User: The target is a beta/gamma crystallin 'Greek key' domain-containing protein from Bacillales.

Target sequence: MIYNHLGYDLDVRASVNTFYEHINGDGHKYTLLSGESQEYVGDWWNDRISSVRVGPKTLVILFEHRGFKGRIKYLENLGDTPQLFNIHQGWSNDKISSIVTYRLC

Starting antibody Fv, numbered sequentially along each chain: VH: QVELVQSGAEVKKPGESLKISCKGSGYKDKYWRIGWVRQAPGKGLEWMGEILLSLGFTEYSPSFQGQVTISADKSISTAYLQWSSLKASDTAMYYCARNLRYFAALDYWGQGTLVTVSS VL: DIALTQPASVSGSPGQSITISCTGTSSGNINLDLVSWYQQHPGKAPKLMIYEVNKRFSGVSNRFSGSKSGNTASLTISGLQAEDEADYYCSSLDIKRRQGVFGGGTKLTVL

Here is the predicted structure of the unmutated complex.
Amino acid sequence: MIYNHLGYDLDVRASVNTFYEHINGDGHKYTLLSGESQEYVGDWWNDRISSVRVGPKTLVILFEHRGFKGRIKYLENLGDTPQLFNIHQGWSNDKISSIVTYRLC
Amino acid sequence: QVELVQSGAEVKKPGESLKISCKGSGYKDKYWRIGWVRQAPGKGLEWMGEILLSLGFTEYSPSFQGQVTISADKSISTAYLQWSSLKASDTAMYYCARNLRYFAALDYWGQGTLVTVSS
Amino acid sequence: DIALTQPASVSGSPGQSITISCTGTSSGNINLDLVSWYQQHPGKAPKLMIYEVNKRFSGVSNRFSGSKSGNTASLTISGLQAEDEADYYCSSLDIKRRQGVFGGGTKLTVL
């Protein structure tokens, strides 16, 4: 069996969360493991995130400003498979600058 | 209507064990998050920890880690707070409260359970 | 170690406005954009008044309002009434430690 380290996110202790440039999981992407955080998503990603695939049993908290400041949005997946959230509606459309992720298991 | 009902007041001696309960009702969401808050006589509120009832996942304040056990029986929407060996310093009012989301707001509170530990 | 500092007491006369402050430590991980305010009358459980800085909980009078500036959140009670006499607590989340934090509480006296 060929060992695929990118495909082992389901076998590690922490789930993988994927952040996308466009809605419906489209465009450029990057990942955080559940439990990781970003005080700043970086200049390119700042105000660009439009959808998030939240890994199993994970809470993702999205913040309007860097340093975990500003308005907040909670994306909670209590299930056993990744769940996609579009964040294009309301204040959060392309307004995200910092992120916290928490394991719920 | 959302309601949290706690077990009755307790009078205990040091070294005894105790398990108090917090039963939720009137809410159909399976995502009950119940926090426990201590208030010693004449003192302020202290967060002890919380449990997500659906998954049994717990978080503890560092001050209470290893000092108490938070648990749940999701089939009856009940959270528990438990001591294996009470101390006089455990004398306090203990509240349970529903966390609207991960510590965003404790929106509904139980009536409190007074625990008195004296010889 | 109190990460949220409140004055021990404040007072006001009926009809006045009063403000209760809640200040985070400069080294803390406390997010004041998540601050909530609770009212506690003697012998009663706390009651949620304000969450996420300035959102009133259901059924709470519009005389209660919240704000923040810098590292300080504030609860303002306008048109002060006798029943507002109570203890008031702020709270927030230590994001990195995943723990809730309460301020030390403020006793409001209505003279």
């Amino acid at each position: 069996m060929i060992y695929n380290h990118l495909g082992y996110d389901l076998d590690v202790r922490a789930s993988v969360n994927t952040f996308y440039e466009h809605i419906n999981g489209d465009g450029h992407k990057y990942t955080l493991l559940s439990g990781e955080s970003q005080e700043y998503v970086g200049d390119w990603w700042n105000d660009r995130i439009s959808s998030v695939r939240v890994g199993p049993k994970t809470l993702v908290i999205l913040f309007e400003h860097r340093g975990f400041k500003g308005r907040i949005k909670y994306l909670e997946n209590l299930g056993d498979t990744p769940q996609l959230f579009n964040i294009h509606q309301g204040w959060s459309n392309d307004k995200i600058s910092s992120i916290v992720t928490y394991r719920l298991c | 209507q959302v309601e949290l009902v706690q077990s009755g007041a307790e009078v205990k001696k040091p070294g005894e064990s105790l398990k108090i309960s917090c039963k939720g009702s009137g809410y159909k969401d399976k995502y009950w998050r119940i926090g426990w808050v201590r208030q010693a006589p004449g003192k302020g509120l202290e967060w002890m920890g919380e449990i997500l009832l659906s998954l049994g996942f717990t978080e503890y304040s560092p001050s209470f880690q290893g000092q108490v056990t938070i648990s749940a029986d999701k089939s009856i929407s009940t959270a528990y707070l438990q001591w294996s060996s009470l101390k006089a310093s455990d004398t306090a009012m203990y509240y349970c409260a529903r966390n609207l989301r991960y510590f965003a707001a404790l929106d509904y509170w139980g009536q409190g359970t007074l625990v008195t530990v004296s010889s | 170690d109190i990460a949220l500092t409140q004055p021990a007491s404040v007072s006001g006369s009926p009809g006045q406005s009063i403000t209760i402050s809640c200040t985070g430590t400069s080294s803390g991980n406390i997010n004041l954009d998540l601050v909530s305010w609770y009212q506690q009358h003697p012998g009663k459980a706390p009651k949620l008044m304000i969450y996420e800085v300035n959102k009133r909980f259901s059924g709470v009078s519009n005389r209660f309002s919240g704000s923040k500036s810098g590292n300080t959140a504030s609860l303002t009670i306008s048109g002060l009434q006798a029943e507002d006499e109570a203890d008031y607590y702020c709270s927030s989340l230590d994001i990195k430690r995943r723990q809730g934090v309460f301020g030390g509480g403020t006793k409001l006296t209505v003279l």

Advisor: Every structure and outcome here is a prediction, and none comes from measurement.

User: VH F57 rests against target L104 and C105. Is VH F57G predicted to impair binding?

Advisor: No, predicted binding improves, and this design becomes the running best. Glycine hardly reaches those residues, but VH L52 now meets target L104 and VH L55 meets target C105. Removing the ring probably lets the loop settle closer.

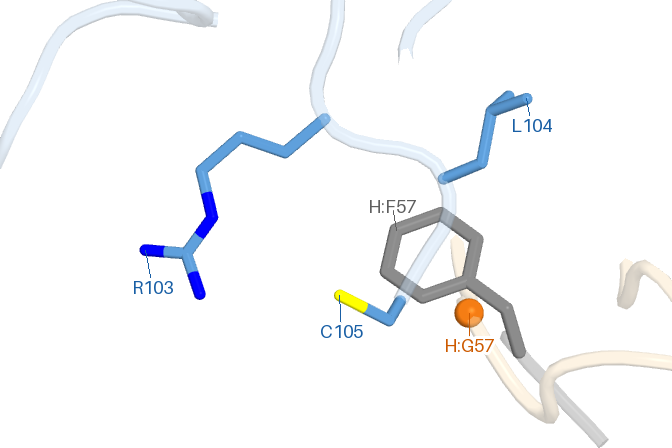
VH F57G beside target R103, L104 and C105, with the old side chain gray, the new one orange and target residues blue. The close-ups each come from a single predicted structure, whose polar contacts are dashed; the description keeps to bonds found in a majority of the models.

User: VH L55 lies against target K57, L104 and C105. Does VH L55K outperform the running best?

Advisor: No, it is predicted to bind far worse and is dropped. No reliable pose emerges, but a positive charge plausibly sits badly beside target K57 and the nonpolar L104.

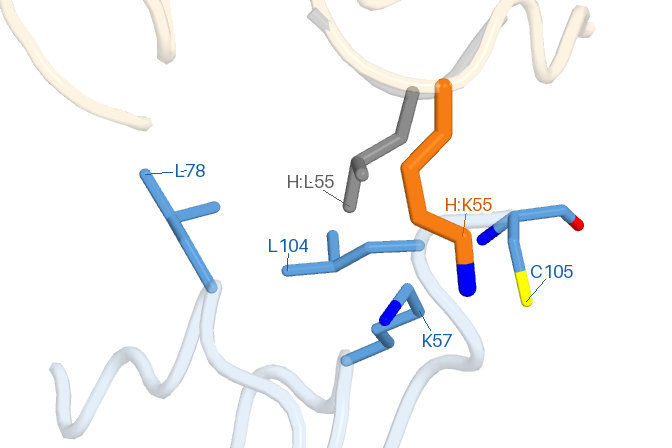
VH L55K laid onto the earlier design's pose, near target K57, L78, L104 and C105.

User: VH Y31 touches target L78, and VH L52 touches target L104. Would VH Y31S with VH L52Y leave binding unaffected?

Advisor: Yes, predicted binding is essentially unaffected, so the pair is not kept. Serine makes little contact. The new tyrosine meets target L78 and L104 and hydrogen-bonds to target E76, which loses its salt bridge to VH R33. Gains and losses may cancel.

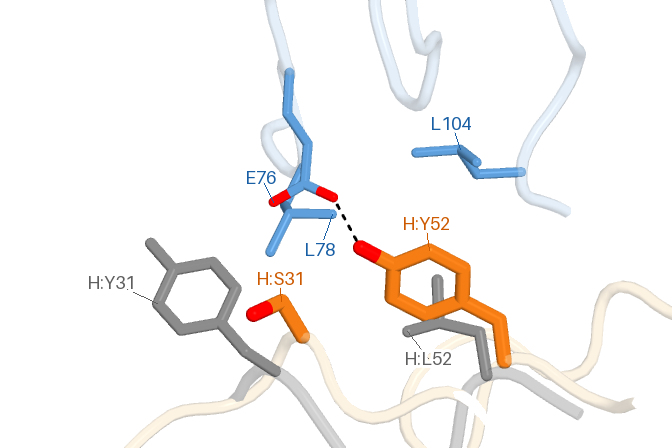
VH L52Y and Y31S with target E76, L78 and L104.

User: VL K96 forms a salt bridge with target E39 and leans on target F68. Up, down or flat: how does VL K96M affect binding?

Advisor: Flat, as modelled, and lysine stays. Methionine contacts target S37 and F68, perhaps making up for the missing charge pair.

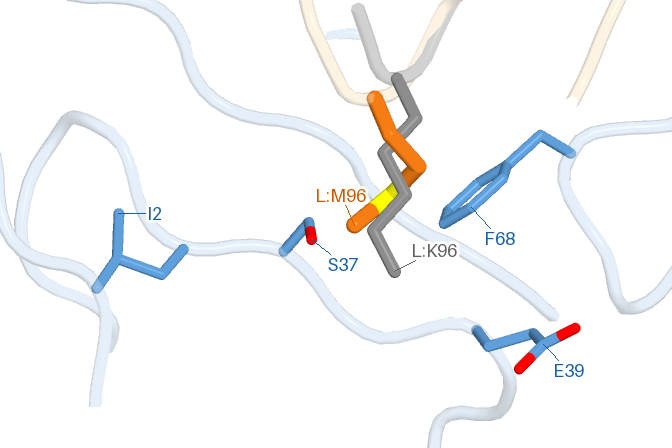
VL K96M with target I2, S37, E39 and F68.

User: VH Y31 contacts target L78, and VH Y102 contacts target L59. Does combining VH Y31S and VH Y102P impair binding?

Advisor: No, it improves predicted binding, and both replacements join the running best. Serine only grazes target L78, while proline sits against target L59 and Y74. Its rigid ring may shape CDR-H3 to fit these strand residues, though neither replacement is tested alone.

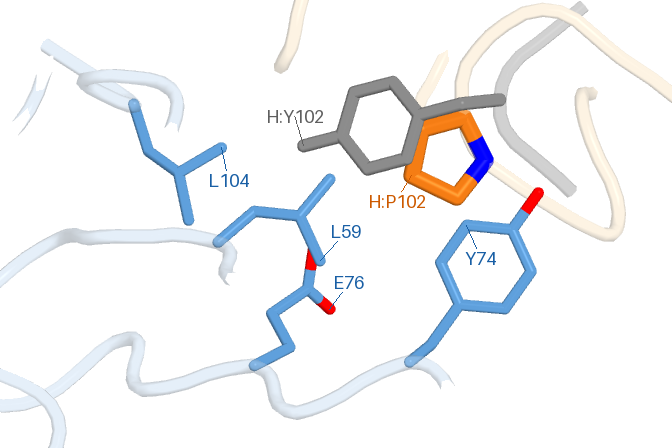
VH Y102P with target L59, Y74, E76 and L104.

User: VH L55 touches target K57, L104 and C105, and VL D33 touches target G70 and R71. Does VH L55Y with VL D33E outperform the running best?

Advisor: No, they are predicted to perform alike, and neither replacement is kept. Glutamate has the same partners as aspartate. Tyrosine retains target K57 and L104 and hydrogen-bonds to the latter's backbone, while VH G57 loses its bond there. Other contacts come and go, suggesting an even trade.

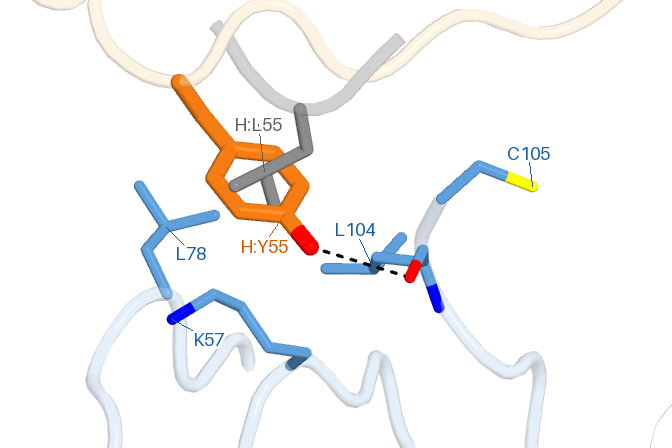
VH L55Y with target K57, L78, L104 and C105.

User: VH R33 makes a salt bridge with target E76, and VH G57 shares a backbone hydrogen bond with target L104. Would VH R33E plus VH G57Y leave binding unaffected?

Advisor: No, computed binding drops sharply, and the design is set aside. Its pose is too uncertain to read. Glutamate could repel target E76, and tyrosine restores bulk where removing it helps, so either could be responsible.

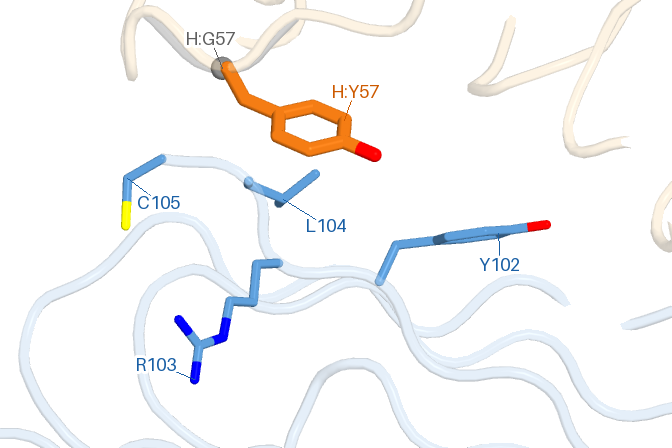
VH G57Y laid onto the earlier design's pose, near target Y102, R103, L104 and C105.

User: The backbone of VL I30 hydrogen-bonds to target K69. Is binding up, down or flat with VL I30W?

Advisor: Flat in the prediction, so isoleucine remains. Tryptophan keeps that bond, with a few contacts shifting elsewhere. Because the bond uses the main chain, another nonpolar side chain probably matters little.

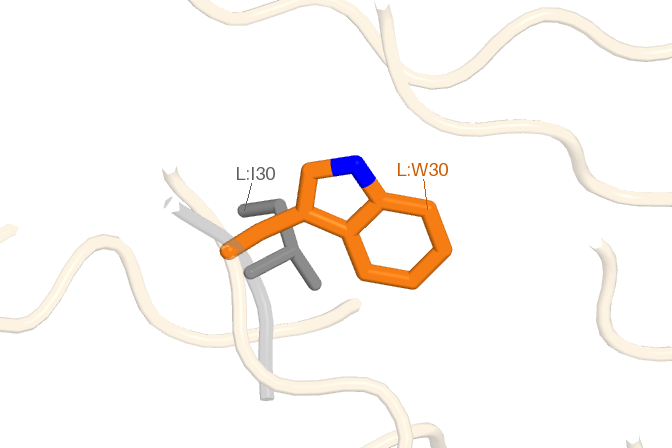
VL I30W, with no target residue close enough to be drawn.

User: VL I95 nestles against target F63 and F68. Does VL I95F impair binding?

Advisor: No, predicted binding improves greatly, making this the running best. Phenylalanine keeps both partners and also reaches target I61, so its larger ring seems to fill this hydrophobic, aromatic patch better. Elsewhere, VH E59 meets target Y102, VH F103 meets target L59, and the VH P102 backbone hydrogen-bonds to target Y74.

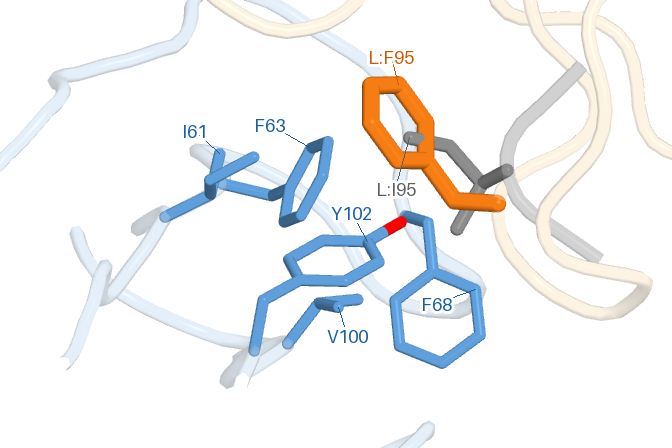
VL I95F with target I61, F63, F68, V100 and Y102.

User: VH R101 only brushes target Y74. VL R98 lies against target Y102 and hydrogen-bonds to the backbones of target G35 and T101. Does VH R101Y with VL R98K outperform the running best?

Advisor: No, it underperforms in predicted binding and is not kept. Tyrosine finds no stable contact. Lysine still touches target Y102 but loses both hydrogen bonds, probably because it lacks arginine's broad array of donors. The pair leaves each replacement's share unclear.

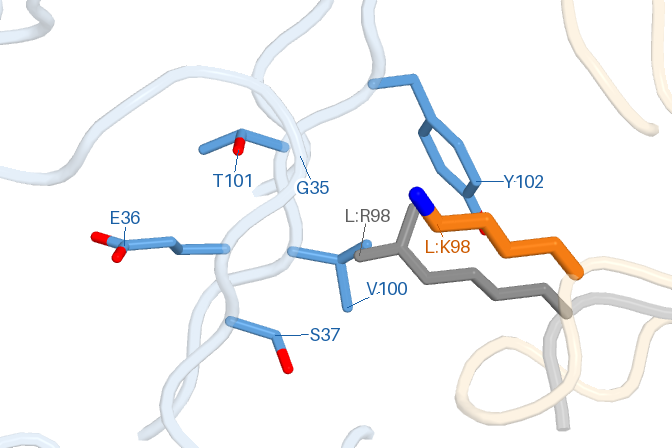
VL R98K with target G35, T101 and Y102 and their neighbours.

User: VL I30 has its backbone bond to target K69, while VL G100 has no lasting target contact. Would VL I30D with VL G100L leave binding unaffected?

Advisor: No, modelled binding falls steeply, and the running best stands. Aspartate adds a salt bridge to target K69 and leucine gains no steady partner, while VL N31 loses its bond to target G70 amid other shifts. These contacts do not readily explain so large a loss.

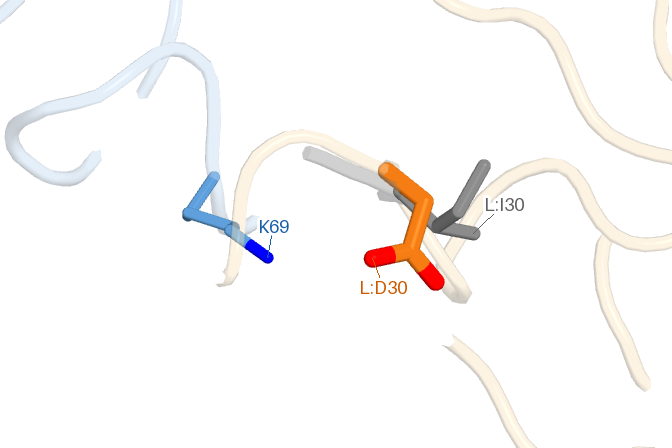
VL I30D beside target K69.

User: VH L52 presses on target L104. Up, down or flat for VH L52N?

Advisor: Predicted binding is far down, so leucine stays. Asparagine scarcely reaches target L104, VH L55 loses target L78, and VH P102 loses target Y74. A small polar amide is probably a poor cover for this nonpolar surface.

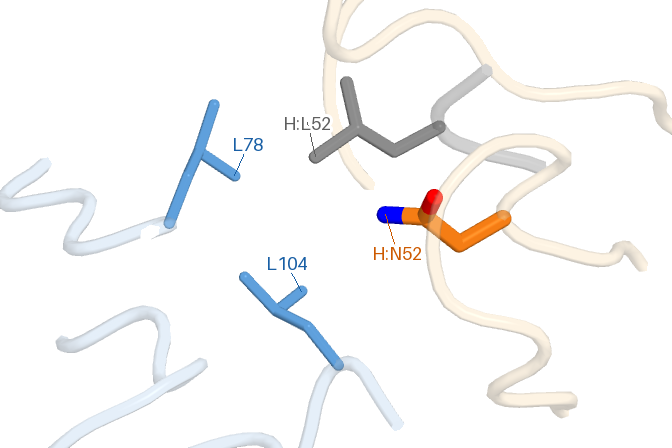
VH L52N with target L78 and L104.

User: VH R101 skims target Y74, and VL I30 bonds through its backbone to target K69. Does VH R101Y with VL I30D impair binding?

Advisor: Yes, predicted binding is severely impaired, and both are discarded. Tyrosine now rests on target Y74 and aspartate again pairs with target K69, but VH contacts with target Y102, L104 and C105 are lost. VL I30D is common to two large drops, which casts suspicion on it despite its salt bridge.

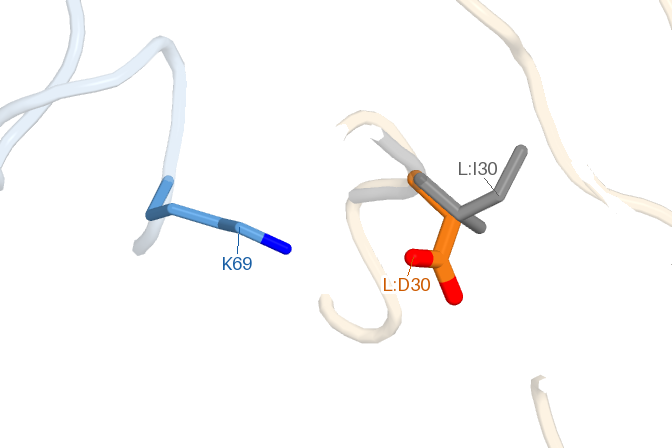
VL I30D with target K69.

User: VH F103 contacts target L59 and Y102, and VL F95 contacts target I61, F63 and F68. Does VH F103Y with VL F95L outperform the running best?

Advisor: No, it is expected to bind far more weakly and is dropped. Tyrosine holds no steady contact, and leucine merely grazes target Y102. Leucine may fit the aromatic patch poorly, and the added hydroxyl may not suit target L59, but the effects cannot be separated.

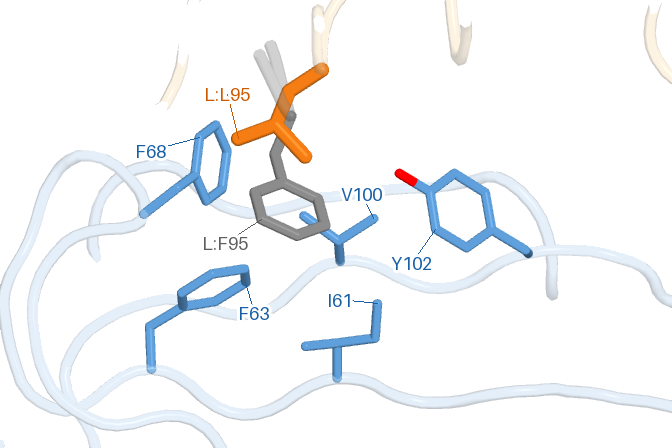
VL F95L with target I61, F63, F68, V100 and Y102.

User: Given that VH R101 hardly touches target Y74, would VH R101Y alone leave binding unaffected?

Advisor: No, predicted binding drops, and arginine stays. Tyrosine makes fuller contact with target Y74, so the contacts do not explain the loss. This replacement could account for the decline seen alongside VL R98K, whereas the steeper fall alongside VL I30D suggests that aspartate adds its own cost.

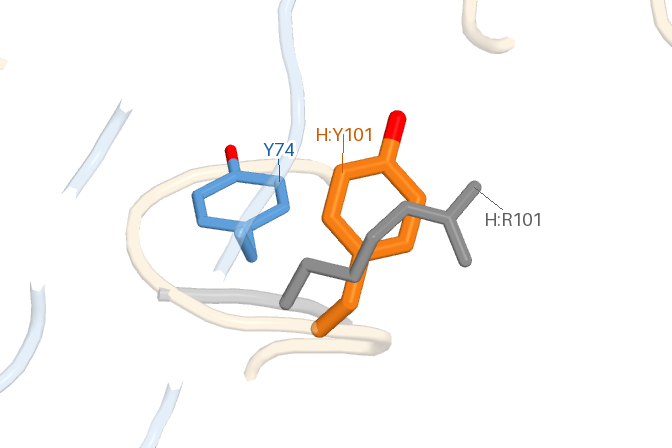
VH R101Y beside target Y74.

User: VH A104 makes only glancing contact with target Y74. Is binding up, down or flat with VH A104T?

Advisor: Down, by prediction, so alanine is retained. Threonine has no stable partner, VH P102 loses its bond to target Y74, VH F103 leaves target L59, and VL K96 packs less against target E39. The branched side chain may push CDR-H3 out of position.

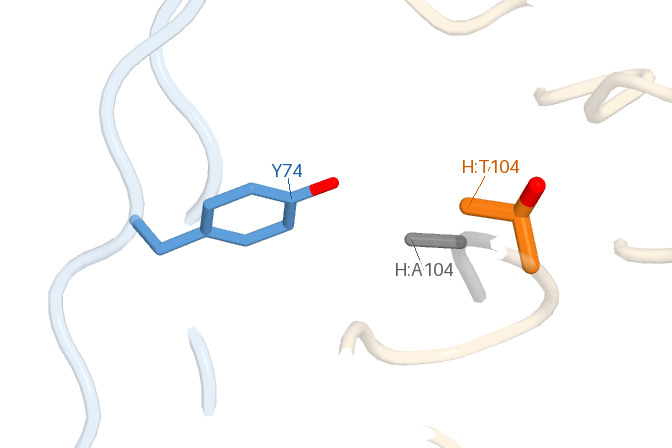
VH A104T beside target Y74.

User: Which design is best overall?

Advisor: The one carrying VH Y31S, VH F57G, VH Y102P and VL I95F. It is predicted to bind far better than the start, and its interface is modelled with confidence.

Its sequence: VH: QVELVQSGAEVKKPGESLKISCKGSGYKDKSWRIGWVRQAPGKGLEWMGEILLSLGGTEYSPSFQGQVTISADKSISTAYLQWSSLKASDTAMYYCARNLRPFAALDYWGQGTLVTVSS VL: DIALTQPASVSGSPGQSITISCTGTSSGNINLDLVSWYQQHPGKAPKLMIYEVNKRFSGVSNRFSGSKSGNTASLTISGLQAEDEADYYCSSLDFKRRQGVFGGGTKLTVL

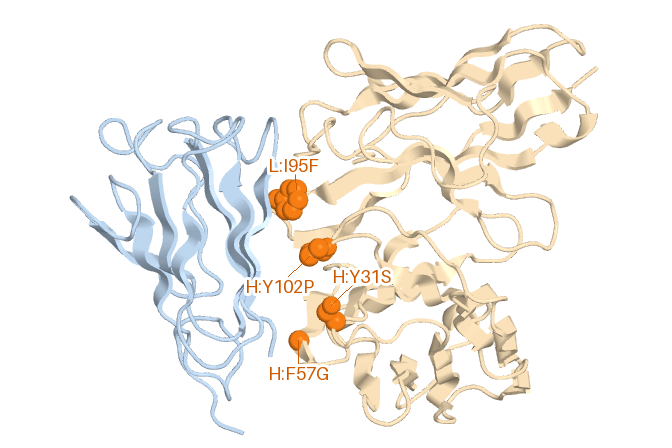
The whole final complex, with the target pale blue, the binder pale orange and side chains that differ from the start as orange spheres.

User: What does this target want from a binder?

Advisor: The predictions favor close fit on three hydrophobic areas. Target I61, F63 and F68 prefer phenylalanine at VL 95. Around target L104, they favor leucines at VH 52 and 55, with tyrosine tolerated in paired replacements, and glycine at VH 57, which seems to let the backbones meet. Target L59 and Y74 suit a loop bearing VH P102 and F103, with a small alanine at VH 104.

Polar contacts surround these areas: VH R33 pairs with target E76, while VL N31 and R98 hydrogen-bond to the target backbone, though their individual worth is untested. The salt bridge from VL K96 appears replaceable.

The predictions disfavor lysine at VH 55, asparagine at VH 52, tyrosine at VH 101, threonine at VH 104 and probably aspartate at VL 30. They also weigh against VH R33E with G57Y, and VH F103Y with VL F95L. An added contact or salt bridge is not enough if packing elsewhere suffers.